# Editing a nanobody against a translation elongation factor-like protein

The target is a translation elongation factor-like protein from Anaerolineaceae, possibly a single domain of it.

Target sequence: MEGKKVGEVVHYYDRISVAVIDVRGALKIGDTVHFLGHGSDFQQSISSMQIENEPILQANLGDMIALKTIKPVKRGTTLYVITD

Starting nanobody, numbered sequentially along the chain: QVQLQESGGGLVQAGGSLRLSCAASGSIGRKNIMGWYRQAPGKEREFVAGILRNGKTLYADSVKGRFTISRDNAKNTVYLQMNSLKPEDTAVYYCAVHEIGFSPGPGPSYYEREYWGQGTQVTVSS

The predicted pose of the binder on its target:
Amino acid sequence: MEGKKVGEVVHYYDRISVAVIDVRGALKIGDTVHFLGHGSDFQQSISSMQIENEPILQANLGDMIALKTIKPVKRGTTLYVITD
Amino acid sequence: QVQLQESGGGLVQAGGSLRLSCAASGSIGRKNIMGWYRQAPGKEREFVAGILRNGKTLYADSVKGRFTISRDNAKNTVYLQMNSLKPEDTAVYYCAVHEIGFSPGPGPSYYEREYWGQGTQVTVSS
């Protein structure tokens, strides 16, 4: 499965399952992302994202986003968008 | 408690149009994403279109240029105008609202509430 690197986890709030992600490539609602590294290897669909406490539909290089994850992730975990 | 009521589905010939509506009852926080998803037989539910309160939209590639999402913030209602329908658009269409909030302060909190309609069947005959 080919994937494009779109970001890296820079902080994780374990109690509430929220990852803060430094975005390095295009990411949008409807994408499937693969969290890989530092003990993580799982995929999830993106149904919500936010920047500075406001919902967004897509994110690009330089954005710092928050999103809820289905499993815990550690700082440094890489995100890839899975394409066809 | 928020409830979503969908309408507008039905049977239509290829090339035709349908307009779906979804009204939300109850109180929804202002930080939300309204959207449409669909699920064809034997397939996973997929994103179709989404819209923010400020009117920004996003479409799946498969419907871009043919479908238009819109919302009426005063009525908490989202619409999907579906034009140039194809047999592959046949699916159960679900309205969805994702209400979100994140507070990163000294005791960080996050909530996400997702609300789904019951689904409305769209069938496009060839």

Every structure and binding outcome here is a computed prediction, and nothing has been measured.

## 1. L52D

Predicted binding with L52D worsens. The binder's Leu52, in CDR2, rests against the target's Pro55 and Leu57, which aspartate only grazes. The binder's framework Phe47 also loses the target's Ile29 and Gly30. A short, charged side chain is probably a poor match for this greasy patch, so the starting design remains the baseline.

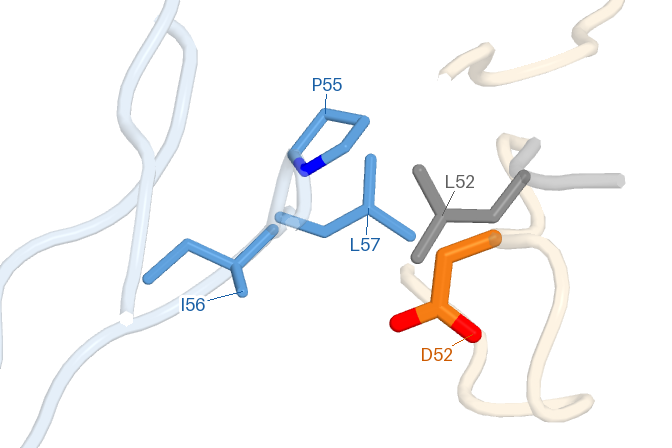
L52D beside the target's Pro55, Ile56 and Leu57, with the old side chain in gray, the new one in orange and target residues in blue. These views use one predicted model apiece and draw its polar contacts as dashes; a bond that most other predictions lack is treated as absent in the text.

## 2. P108M + E112F

P108M + E112F versus the baseline: a large predicted advantage to the variant. Both edits are in CDR3. The binder's Glu112 has a hydrogen bond to the target's Ser48, which phenylalanine trades for broad packing across Val18, Ser48, Gln50, Ala66, Leu67 and Lys68. Met108 gives up proline's contact with the target's Tyr13 and only brushes Arg15.

The loop rearranges too: the binder's His98 gains a hydrogen bond to the target's Ser47, while Phe102 leaves the target's Tyr13, Gln50 and Ala66. Burying the new ring is a plausible source of the gain, though the edits are not separated here. Both carry forward.

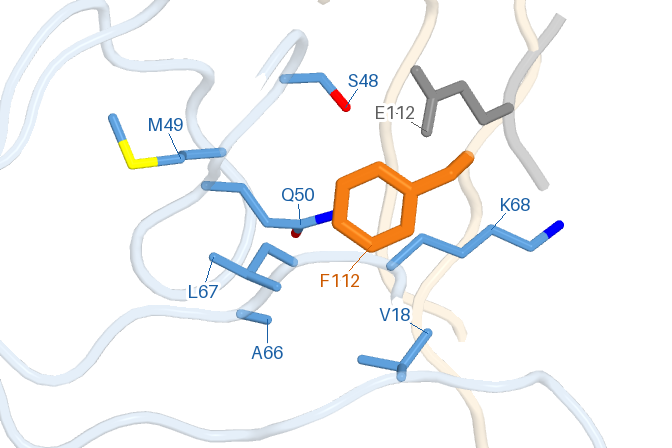
E112F with the target's Val18, Ser48, Gln50, Ala66, Leu67 and Lys68.

## 3. S109N

With S109N built in, the target is expected to find the binder an essentially unchanged partner. Ser109 in CDR3 leans on the target's Ile16, and asparagine barely reaches it. Swapping one small polar residue for another seems to matter little here, and the baseline keeps serine.

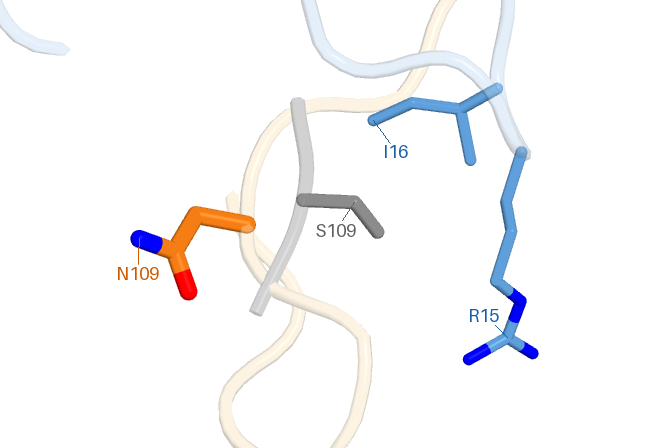
S109N near the target's Arg15 and Ile16.

## 4. I33P + I100L

Predicted affinity for the I33P + I100L variant drops sharply. In the baseline, Ile33 of CDR1 sits against the target's Ser48 and Pro55, and Ile100 of CDR3 against Gln50, Asn53, Glu54 and Pro55. The variant yields no reliable bound structure, so there are no new contacts to read. Proline removes a backbone hydrogen-bond donor and could distort CDR1, but this pair alone cannot assign blame. Neither edit is kept.

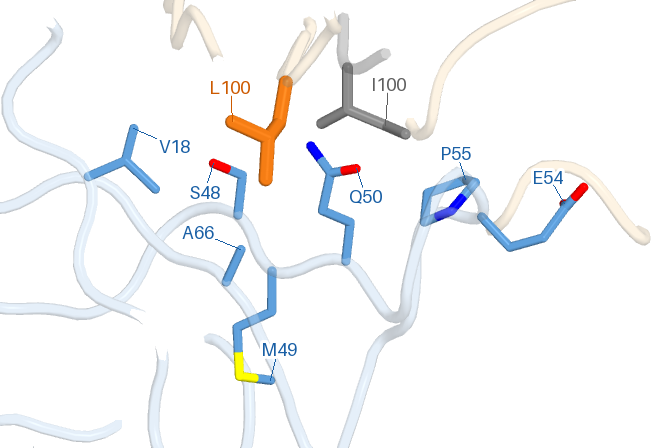
I100L, with the variant laid onto the earlier design's pose, near the target's Gln50, Glu54 and Pro55.

## 5. L58K

After L58K, modelled binding to the target deteriorates. The binder's Leu58, in CDR2, touches the target's Lys28, Ile29 and Leu57. Lysine adds a hydrogen bond to the target's Gln58 but loses Ile29, and it brings a positive charge close to Lys28. The new bond apparently does not pay for those costs, and leucine stays.

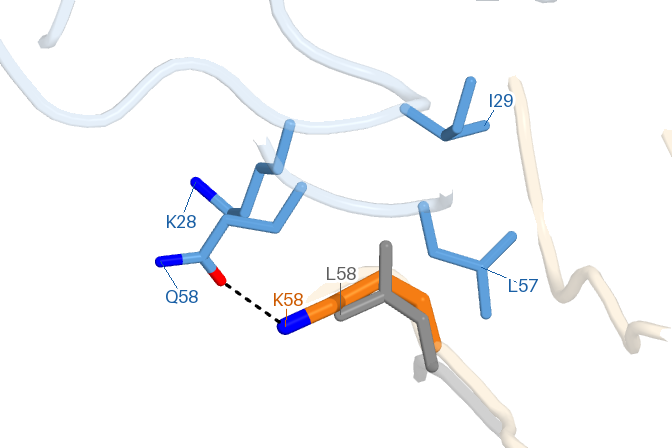
L58K among the target's Lys28, Ile29, Leu57 and Gln58.

## 6. K31R + F102Q + S109P + Y110H

K31R + F102Q + S109P + Y110H comes out as probably tighter than the baseline. In CDR1, Arg31 preserves lysine's salt bridge to the target's Glu54 and its hydrogen bond to the Asn53 backbone. In CDR3, Gln102 has no lasting contact where phenylalanine met the target's Asn53.

Pro109 moves from serine's spot on the target's Ile16 to Tyr13 and Val18, which the binder's Tyr110 used to cover. His110 instead makes backbone hydrogen bonds to the target's Gln50 and Asn53. Proline may stiffen the loop while taking over the nonpolar packing, but no single edit can claim the credit. All four join the baseline.

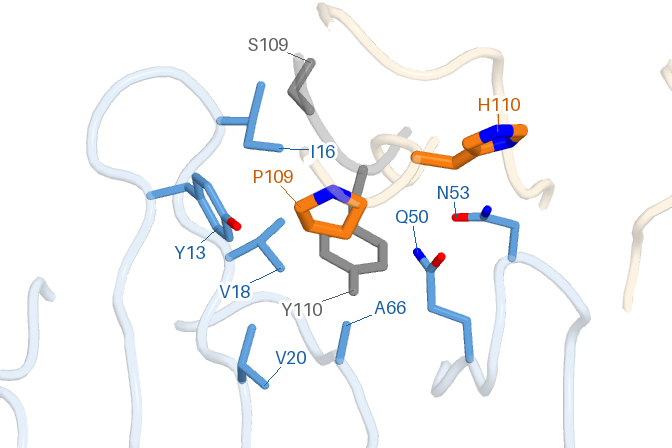
Y110H and S109P with the target's Tyr13, Ile16, Val18, Gln50 and Asn53.

## 7. K56Q + F112L

Binding with K56Q + F112L is predicted to weaken. The binder's Phe112 spreads over the target's Val18, Ser48 to Gln50 and Ala66 to Lys68, whereas leucine reaches only Leu67 and Lys68. In CDR2, Gln56 mostly loses lysine's contact with the target's Leu57. Both edits give up packing, so either could contribute, and the baseline stands.

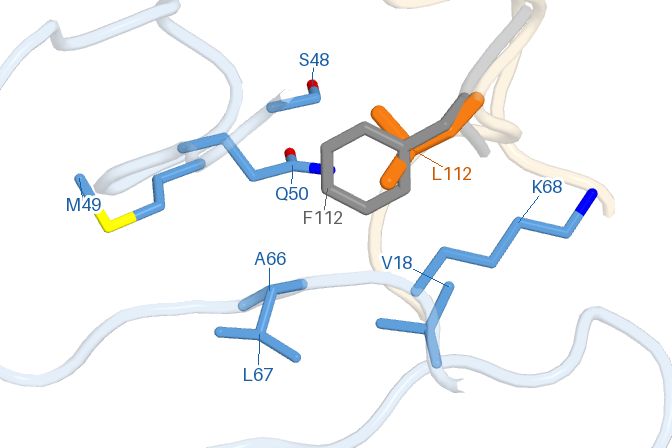
F112L against the target's Val18, Ser48 to Gln50 and Ala66 to Lys68.

## 8. T57P + P104L + F112L + E114K

T57P + P104L + F112L + E114K versus the baseline: the prediction favors the baseline by a wide margin. No dependable pose emerges for the variant. In the baseline, the binder's Pro104 lies on the target's Ile16 and Phe112 packs broadly, while Thr57 and Glu114 just skim the target's Leu57 and Ser47, respectively. Adding a proline to CDR2 and removing one from CDR3 could reshape both loops, but the cause is unresolved. The edits are dropped.

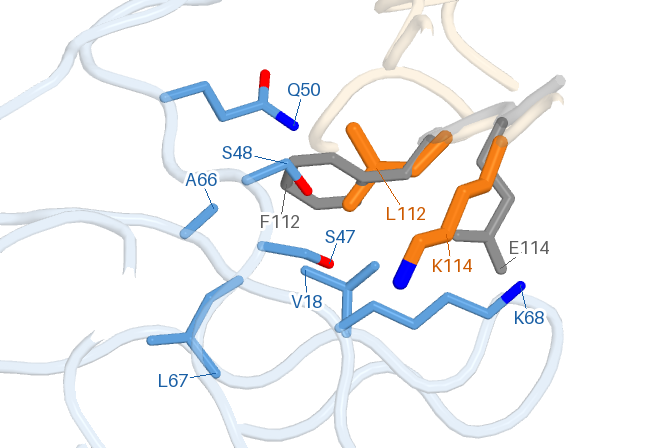
F112L and E114K near the target's Ser47, Ser48, Gln50, Leu67 and Lys68.

## 9. Y111W

Give the binder Y111W, and the target is predicted to find it a looser partner. Tyr111 in CDR3 rests on the target's Ile16, and tryptophan does the same. The larger ring finds no new partner, and the contacts do not explain the loss. Tyrosine stays.

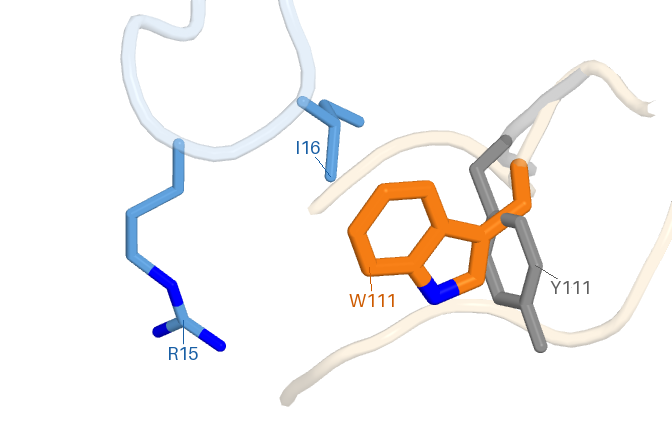
Y111W beside the target's Arg15 and Ile16.

## 10. M108A + F112E

Predicted affinity for the M108A + F112E variant goes down. The binder's Met108 now lies against the target's Tyr13, which alanine hardly reaches. Glu112 recovers its original hydrogen bond to the target's Ser48 but surrenders the ring's wide footprint. This fits the idea that covering these strands is worth more than that bond, although the shorter residue at 108 may share the blame. The baseline is unchanged.

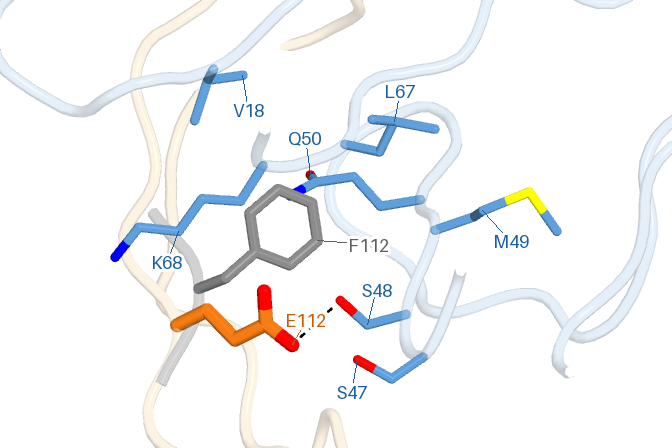
F112E with the target's Val18, Ser48, Gln50, Leu67 and Lys68.

## 11. I100L

Computed binding to the target improves after I100L. Leucine keeps isoleucine's contacts with the target's Gln50, Asn53 and Pro55 and adds Glu54. Nearby, the binder's Ile33 regains the target's Ser48 while leaving Leu57, and Phe112 shifts from the target's Val18 toward Pro55.

The two side chains are the same size, so shape is the likely explanation: leucine branches one carbon farther from the backbone and may sit better against this loop. That also points to I33P as the main problem in variant 4, though the surrounding sequence has since changed. Leu100 enters the baseline.

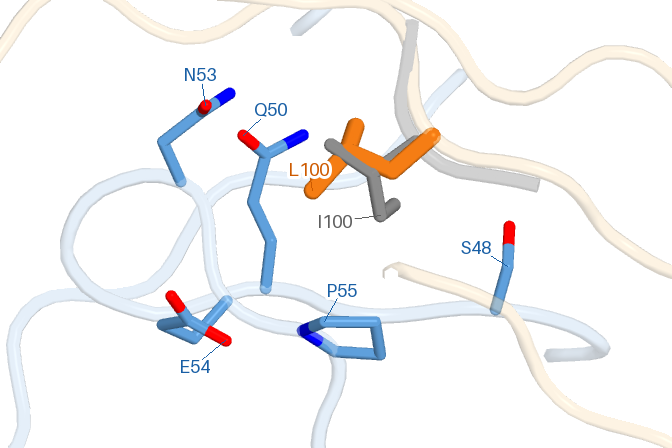
I100L with the target's Ser48, Gln50, Asn53, Glu54 and Pro55.

## 12. R31F + L100I + P109K + R113Y

R31F + L100I + P109K + R113Y looks likely to be far looser than the baseline. The binder's Phe31 still touches the target's Glu54 and Pro55, but cannot make arginine's salt bridge to Glu54 or its hydrogen bonds to Asn53. Lys109 abandons proline's seat on the target's Tyr13, Val18 and Ala66, and Ile100 loses the target's Glu54. Neither residue at binder position 113 makes a steady contact. Polar and nonpolar losses probably add up, and none of the edits is kept.

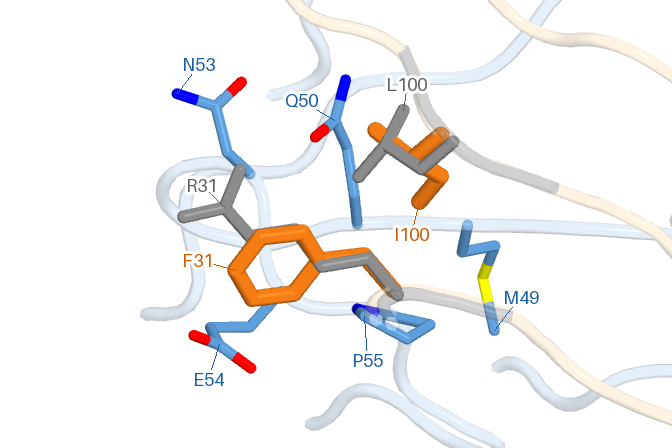
L100I and R31F beside the target's Gln50, Asn53, Glu54 and Pro55.

## 13. P109I

Predicted binding with P109I declines. Isoleucine holds on to the target's Tyr13 and picks up Ile16, but lets go of Val18 and Ala66. The binder's His110 gains a hydrogen bond to the target's Asn53, without rescuing the result. Being nonpolar seems insufficient here: proline's compact ring or its restraint on the backbone probably matters. Pro109 remains.

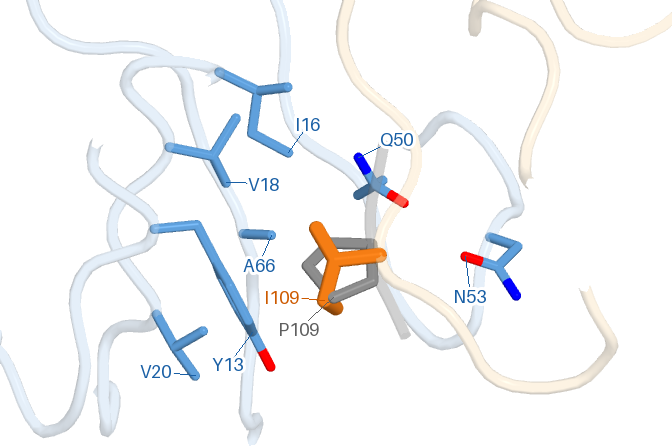
P109I near the target's Tyr13, Ile16, Val18 and Ala66.

## 14. L100I + F112E

L100I + F112E versus the baseline: the predicted advantage goes to the baseline. The binder's Glu112 hydrogen-bonds to the target's Ser48, Gln50 and the Lys68 backbone, replacing the ring's packing on Ser48, Met49, Gln50 and Pro55. Ile100 falls away from the target's Asn53 and Glu54. Variant 11 already favors leucine, so glutamate's own effect is uncertain, but its hydrogen bonds do not make up the difference. Both edits are discarded.

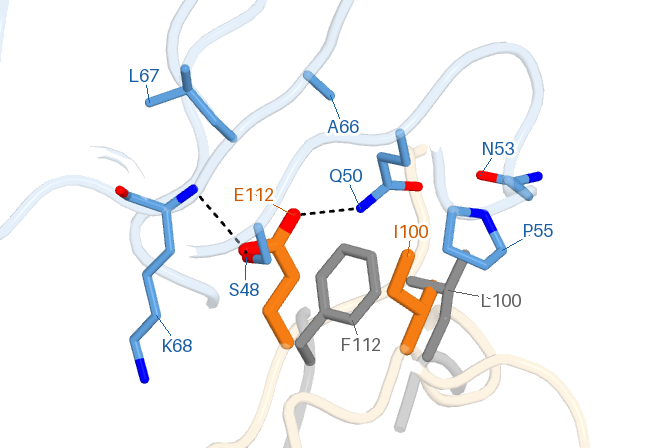
F112E and L100I with the target's Ser48, Gln50, Asn53, Pro55 and Lys68.

## 15. I33V + E114M

With I33V + E114M in place, the target is expected to find the binder a much looser partner. The shorter Val33 keeps the target's Pro55 but trades Ser48 for Leu57. Met114, like glutamate, only grazes the target's Ser47. Elsewhere, the binder's His98 loses its hydrogen bond to Ser47, and Phe112 slides off the target's Pro55 toward Val18, Ala66 and Leu67. Either edit might unsettle CDR3, and these modest shifts do not fully explain so large a drop. The baseline stays.

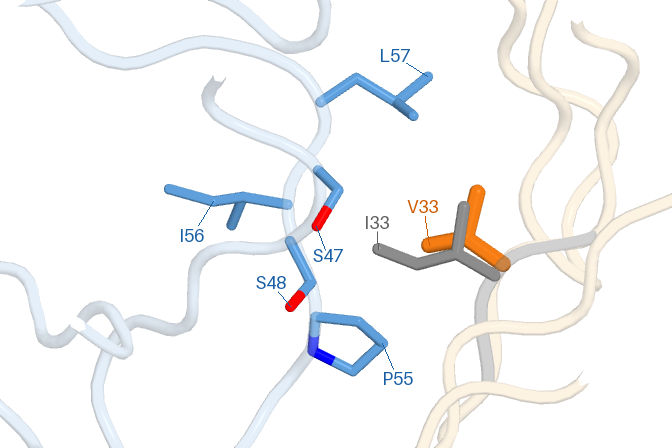
I33V beside the target's Ser47, Ser48, Pro55 and Leu57.

## 16. L100Y

Predicted affinity for the L100Y variant falls steeply. Tyrosine adds a hydrogen bond to the target's Met49 backbone but loses leucine's contacts with Asn53 and Glu54. The binder's Ile33 comes off the target's Ser48, and Phe112 comes off Pro55. The ring is probably too bulky for this spot and displaces its neighbors, so Leu100 stays.

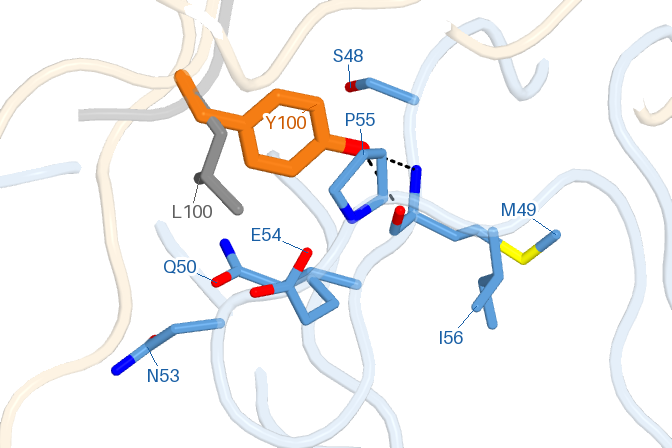
L100Y among the target's Met49, Gln50, Asn53, Glu54 and Pro55.

## 17. L58A + Q102F + H110Y + F112D

After L58A + Q102F + H110Y + F112D, modelled binding deteriorates badly. The binder's Ala58 retains the target's Leu57 but no longer reaches Lys28 or Ile29. Asp112 replaces the ring's packing with contacts to the target's Ser48 and Lys68, including hydrogen bonds. The restored Phe102 meets the target's Asn53, and Tyr110 covers Tyr13, Gln50, Asn53 and Ala66, while Leu100 loses the target's Asn53 and Glu54. The added aromatic contacts apparently cannot offset the packing lost elsewhere, and the variant is set aside.

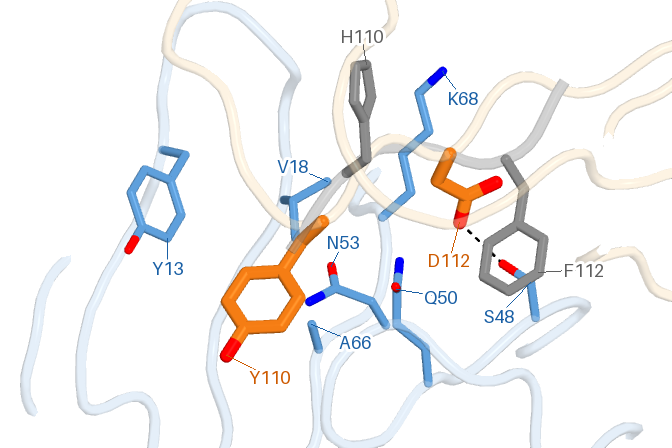
H110Y and F112D with the target's Tyr13, Ser48, Gln50, Asn53 and Lys68.

## What this target wants from a binder

The best design is variant 11, which carries K31R + I100L + F102Q + P108M + S109P + Y110H + E112F. It is predicted to bind far better than the start, with a confidently modelled interface.

Final sequence: QVQLQESGGGLVQAGGSLRLSCAASGSIGRRNIMGWYRQAPGKEREFVAGILRNGKTLYADSVKGRFTISRDNAKNTVYLQMNSLKPEDTAVYYCAVHELGQSPGPGMPHYFREYWGQGTQVTVSS

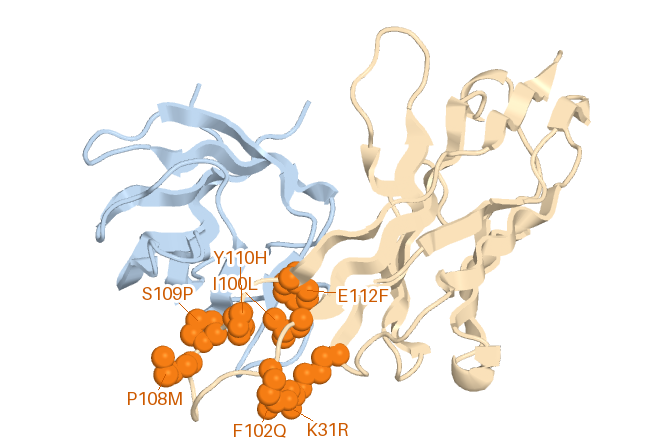
The whole final complex, with the target in pale blue, the binder in pale orange and side chains that differ from the start as orange spheres.

The predictions favor well-fitted nonpolar side chains around the target's Pro55. Binder position 100 does best with leucine, ahead of isoleucine and far ahead of tyrosine. Ile33 and Phe112 pack alongside it on the target's Ser48 and Pro55. Every variant that replaces either fares worse, though always with other edits present.

Toward the target's Ile29 and Leu57, the predictions favor keeping the binder's Leu52 and Leu58, with framework Phe47 beside them. On the Tyr13 and Val18 side, they prefer proline to isoleucine at binder position 109, and tyrosine to tryptophan at 111, against the target's Ile16.

The favored design also keeps specific polar contacts. The binder's Arg31 pairs with the target's Glu54 and Asn53, His98 bonds to the target's Ser47, and the CDR3 backbone at 101, 103 and 110 bonds to the target's Asn53 or Gln50.

The predictions argue against charges in place of the CDR2 leucines, extra bulk at 100 or 111, and probably proline at 33. Above all, they discourage trading snug packing for an extra hydrogen bond.